# Antibody variants against a SUI1 domain-containing protein

The target is a SUI1 domain-containing protein: MPPQQQTAYLHRESGGRGGKVVSVVKNLILTEEDMKALAKKLKQECGTGGTVKDGMIEIQGEHRQRMAEVLRKLGYKVKIAGG

The starting antibody Fv, with heavy and light chains each numbered sequentially: VH: EVQLVESGGGLVQPGGSLRLSCAASGFTFSDSLMNWVRQAPGKGLEWVGEIEPKILGGTTHYAESVKGRFTISRDDSKNSLYLQMNSLKTEDTAVYYCARRYEIDDDDDNDDPKSFPWGQGTTVTVSS VL: DIVMTQTPLSLSVTPGQPASISCKSSQSLDIFDGKSFLNWVLQKPGQSPQRLIYEGSKRASGVPDRFSGSGSGTDFTLKISRVEAEDVGVYYCMQTDYGFTFGQGTKLEIK

All structures and effects described here are computed predictions, not measurements, and real binding may differ.

## Heavy R101K

Heavy R101, in CDR-H3, rests against target A81 and G83. With lysine in its place, the candidate ranks far lower than the starting design, which remains the baseline. No reliable binding arrangement emerges. Since lysine keeps the positive charge, arginine's reach or flat guanidinium group probably matters.

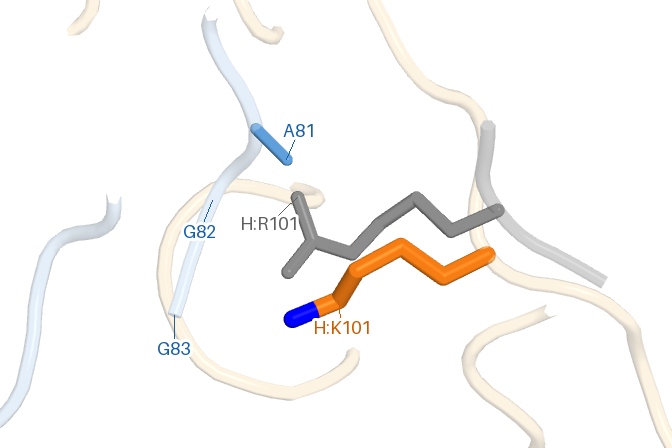
Heavy R101K beside target A81, G82 and G83, with the old side chain gray, the new one orange and target residues blue. Here and below, any dashes link polar atoms that lie close in one sampled model; the description keeps to bonds found in a majority of the models.

## Heavy E103F

Heavy E103, in CDR-H3, touches target Y9, K79 and A81 and hydrogen-bonds to H11 and the A81 backbone. Phenylalanine is expected to enhance affinity, and the change joins the baseline. The ring gives up those hydrogen bonds but covers target Y9, H11, K79, I80 and A81, suggesting that these strands favor a broad nonpolar partner.

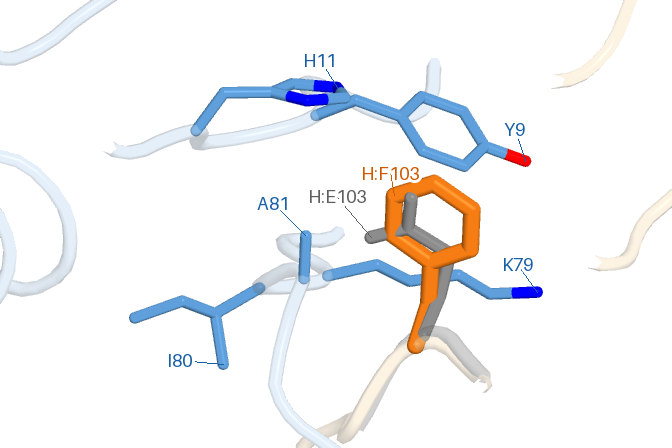
Heavy E103F among target Y9, H11, K79, I80 and A81.

## Heavy D106Y

Tyrosine replaces heavy D106, a CDR-H3 residue salt-bridged to target R72. Computed binding goes up, making this the new baseline. The tyrosine lies against target A68, R72, V78 and I80 and forms a backbone hydrogen bond with V78. Heavy D107 takes over the salt bridge, so the loop apparently gains packing between helix and strand without sacrificing charge pairing.

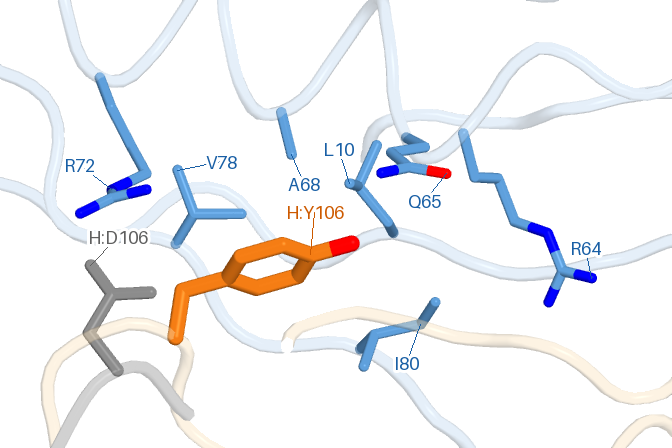
Heavy D106Y with target A68, R72, V78 and I80.

## Heavy F103Q

Glutamine replaces the heavy F103 ring that spans target Y9, H11 and K79 through A81. This candidate is predicted to bind far worse and is set aside. Its placement is too uncertain to assign contacts, though lost aromatic packing is a plausible contributor.

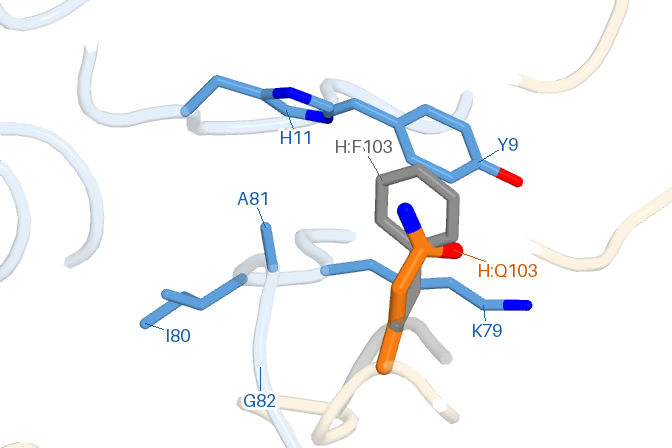
Heavy F103Q near target Y9, H11 and K79 through G82.

## Light T96L

Light T96, in CDR-L3, hydrogen-bonds to the backbone of target G82 and touches G83. The leucine candidate ranks lower, so threonine stays. Leucine still meets G83 but has no hydroxyl for the bond, and heavy Y102 loses its backbone bond to G83. A small polar residue seems better suited to this exposed stretch of target backbone.

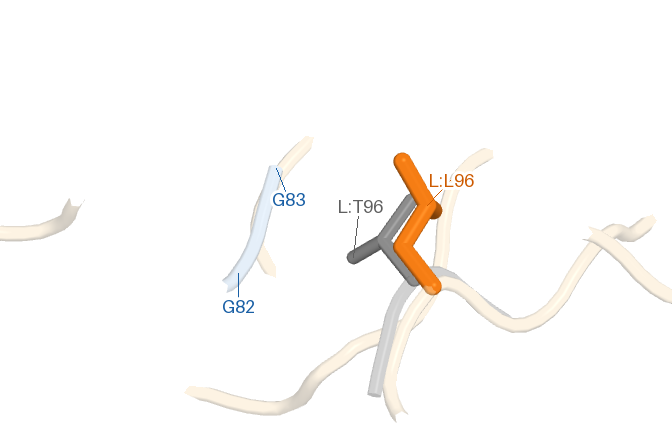
Light T96L beside target G82 and G83.

## Heavy Y106M

Heavy Y106, which contacts target A68, R72, V78 and I80, becomes methionine. Computed binding is essentially unchanged, and the baseline keeps tyrosine. Methionine misses I80 but preserves the other contacts, including the backbone bond to V78. The site appears to reward nonpolar bulk without requiring a ring.

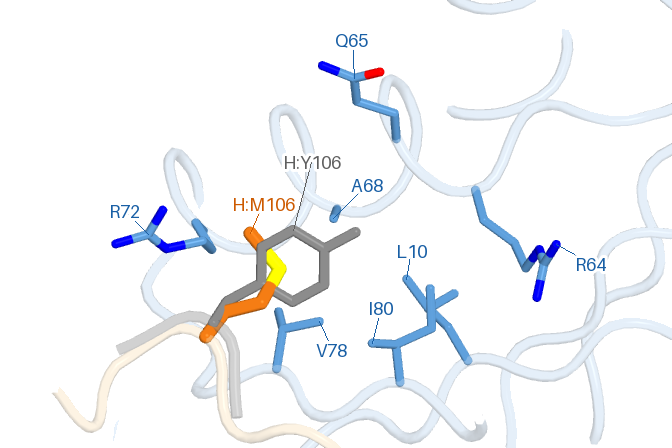
Heavy Y106M with target A68, R72, V78 and I80.

## Heavy I104Q

In CDR-H3, heavy I104 pairs its backbone with target I80 and leans on G82 and G83. Glutamine is expected to reduce affinity and is not adopted. The backbone bond survives while the glycine contacts disappear, which suggests that isoleucine's nonpolar side chain makes a contribution of its own.

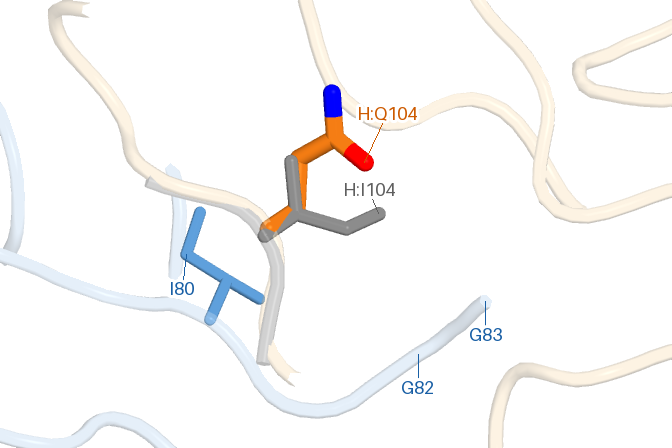
Heavy I104Q near target I80, G82 and G83.

## Heavy D105Y

Heavy D105, a CDR-H3 residue touching target K79, changes to tyrosine. The candidate ranks about level with the baseline, which retains aspartate. Tyrosine also touches K79, so neither the negative charge nor the extra bulk seems decisive here.

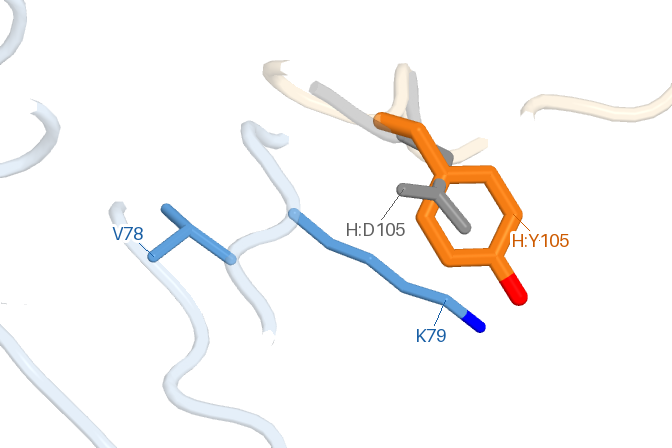
Heavy D105Y beside target V78 and K79.

## Heavy F103V

Valine takes the place of heavy F103 against target Y9, H11 and K79 through A81. Computed binding goes down sharply, and phenylalanine remains. Valine reaches Y9, K79 and A81 but misses H11 and I80. Nonpolar character alone appears insufficient when the side chain is too short to span the patch.

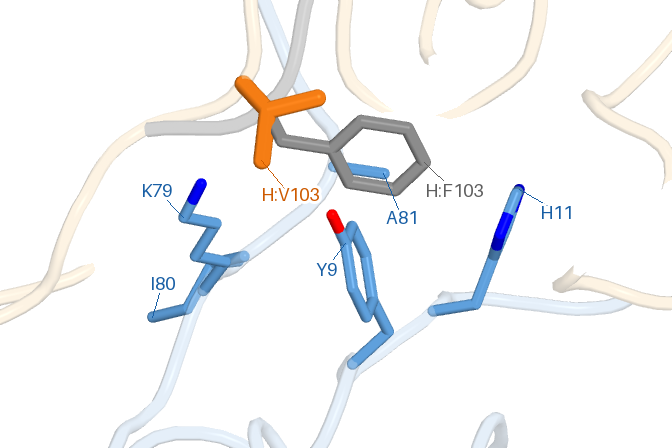
Heavy F103V among target Y9, H11, K79, I80 and A81.

## Light F37W

Light F37, in CDR-L1, contacts target R64, I80 and G82. Enlarging it to tryptophan leaves predicted affinity about the same, and the baseline stands. The indole hydrogen-bonds to the backbone of target A81 and lies along A81 through G83. Losing the R64 and I80 contacts, and the bond from heavy Y102 to target G83, may offset these gains.

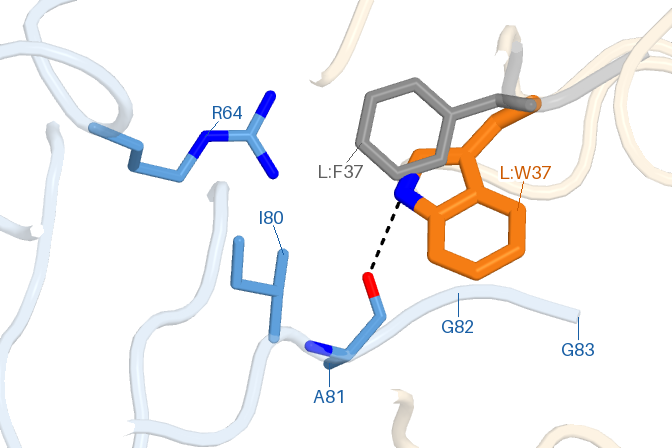
Light F37W with target R64 and I80 through G83.

## Heavy F103E

This change restores the starting glutamate where heavy F103 covers target Y9, H11 and K79 through A81. The candidate ranks lower and is dropped. Glutamate loses I80 but recovers its hydrogen bonds to H11 and the A81 backbone. Those bonds, perhaps with its charge near K79, may explain why it costs less than valine or glutamine.

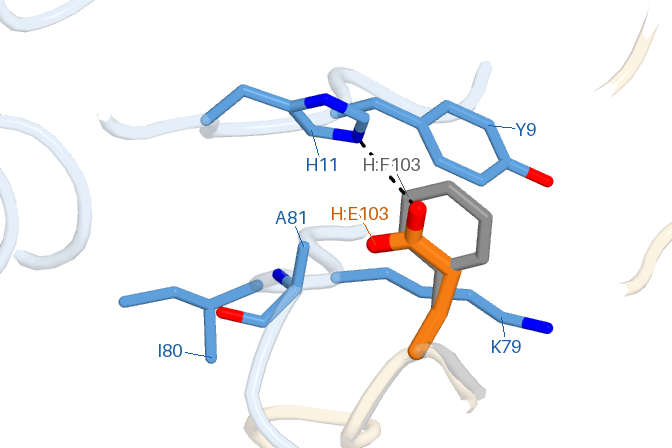
Heavy F103E among target Y9, H11, K79, I80 and A81.

## Light F32L

Leucine replaces light F32, a CDR-L1 residue resting on target I80. The candidate is predicted to bind better and becomes the baseline. Leucine keeps I80 and also touches target Q65, while heavy Y106 gains a hydrogen bond to Q65 and light I31 meets target E62. The smaller side chain may let neighboring loops settle against the helix.

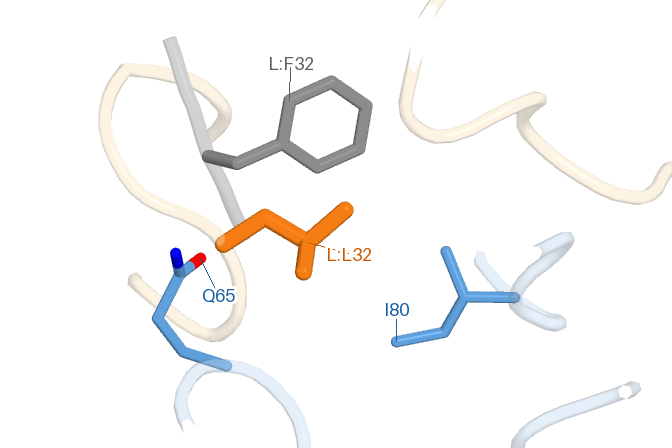
Light F32L beside target Q65 and I80.

## Heavy L56T

Heavy L56, in CDR-H2, lies against target Y9, K26 and N27. With threonine the candidate ranks higher, and the change is carried forward. Threonine contacts Y9, H11 and K26, while adjacent heavy I55 now reaches target Y9 and N27. A compact residue probably allows the two positions to share this surface more effectively.

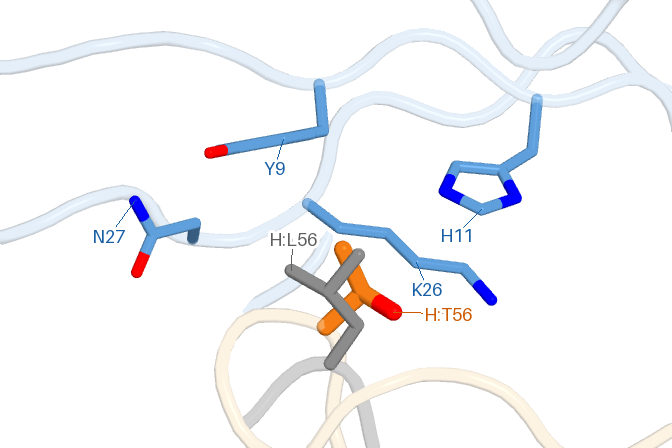
Heavy L56T with target Y9, H11, K26 and N27.

## Heavy R101T

Heavy R101, touching target G83 in the current baseline, becomes threonine. The change is expected to reduce affinity greatly and is rejected. Threonine still touches G83, so the direct contact does not explain the drop. Heavy Y106 loses its contacts with target Q65 and I80, hinting that arginine supports the shape of CDR-H3 in a way neither threonine nor lysine can.

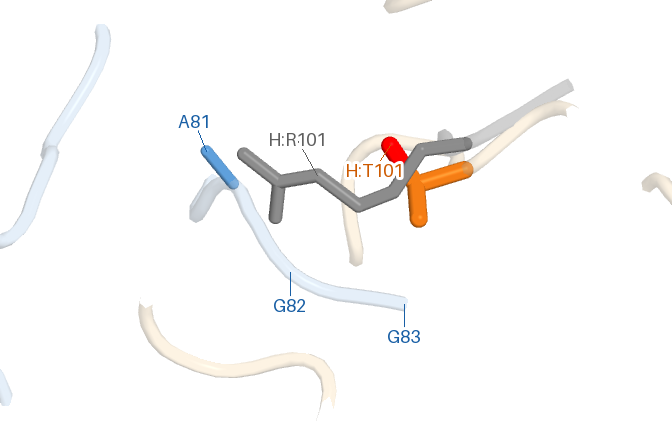
Heavy R101T beside target A81, G82 and G83.

## Heavy Y102N

Heavy Y102, in CDR-H3, makes backbone hydrogen bonds with target G82 and G83 and rests against G83. With asparagine, computed binding goes down, so tyrosine is retained. Asparagine still touches G83 but keeps only the G82 bond. The ring may help position the backbone that grips this end of the target.

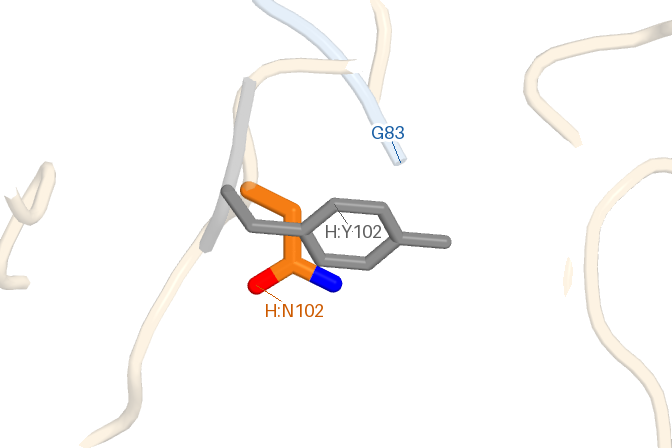
Heavy Y102N next to target G83.

## Light F100H

Histidine replaces light F100, a CDR-L3 residue that only grazes target G83. This candidate is predicted to bind worse, leaving the baseline intact. Histidine makes no consistent target contact, and heavy I104 loses its packing against target G82 and G83. The effect is probably indirect, with phenylalanine helping to support CDR-H3.

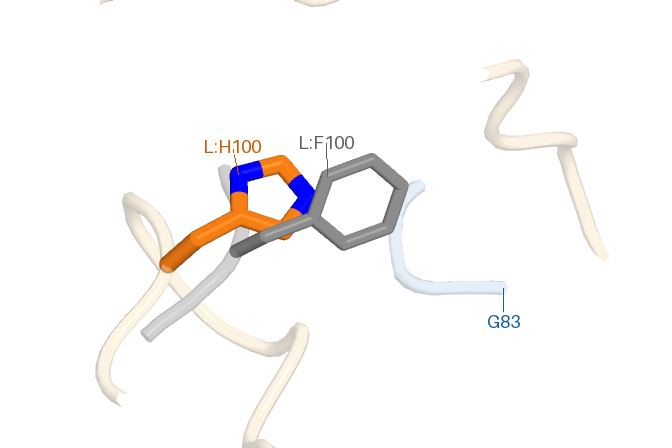
Light F100H near target G83.

## Heavy I104Q on the updated baseline

Glutamine again replaces heavy I104, now with light L32 and heavy T56 present. The isoleucine still bonds to the backbone of target I80 and contacts G82 and G83. The candidate ranks lower and is not kept. Glutamine preserves the I80 bond and adds one to the G82 backbone, but this apparently cannot repay the lost packing.

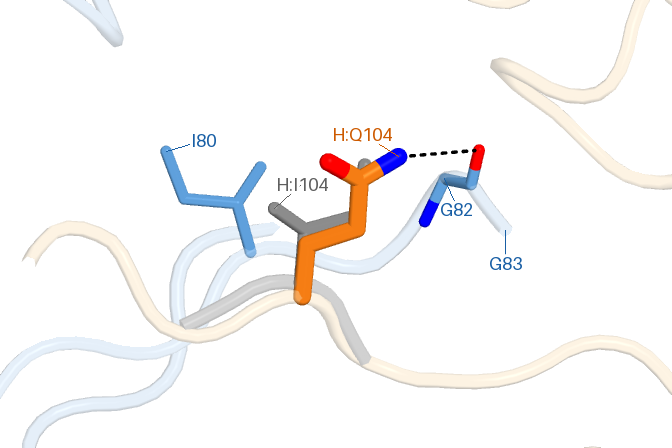
Heavy I104Q with target I80, G82 and G83.

## The resulting design and the target's preferences

The best design combines heavy E103F + D106Y + L56T with light F32L. It ranks far higher than the start, and its interface is modelled with confidence.

Its sequence is: VH: EVQLVESGGGLVQPGGSLRLSCAASGFTFSDSLMNWVRQAPGKGLEWVGEIEPKITGGTTHYAESVKGRFTISRDDSKNSLYLQMNSLKTEDTAVYYCARRYFIDYDDDNDDPKSFPWGQGTTVTVSS VL: DIVMTQTPLSLSVTPGQPASISCKSSQSLDILDGKSFLNWVLQKPGQSPQRLIYEGSKRASGVPDRFSGSGSGTDFTLKISRVEAEDVGVYYCMQTDYGFTFGQGTKLEIK

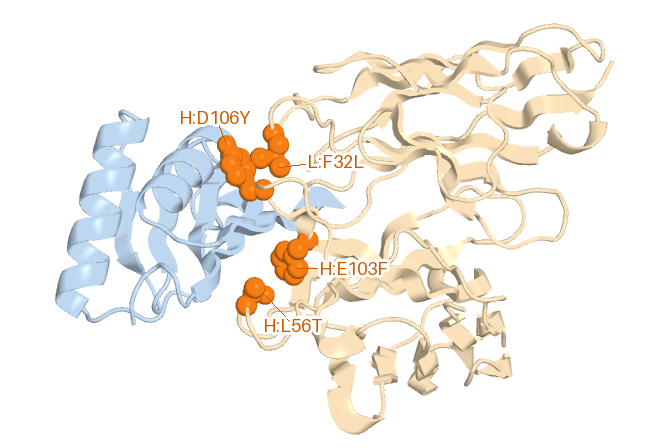
The whole final complex, with the target pale blue, the binder pale orange and side chains that differ from the start as orange spheres.

The predictions favor a CDR-H3 that pairs its backbone with target V78, I80, G82 and G83 and surrounds those bonds with well-fitted side chains. Among the residues tried, that means arginine at heavy 101, tyrosine at 102, phenylalanine at 103 and isoleucine at 104. Heavy 106 calls for nonpolar bulk, from tyrosine or methionine, with heavy D107 pairing with target R72. Heavy 105 accepts either aspartate or tyrosine.

Around this core, the predictions prefer the smaller threonine at heavy 56 and leucine at light 32, a hydrogen-bonding threonine at light 96 and phenylalanine at light 100. Light 37 accommodates phenylalanine or tryptophan. Salt bridges from heavy E52 to target K26, and from light D97 to target R12 and R64, are also modelled, though no candidate tests them.

The changes to avoid are those that shrink or remove the ring at heavy 103, replace heavy R101 even with lysine, put leucine at light 96, or trade the side chains at heavy 102, heavy 104 and light 100 for more polar ones. On this surface, an added hydrogen bond does not by itself raise predicted affinity when packing is lost to make it.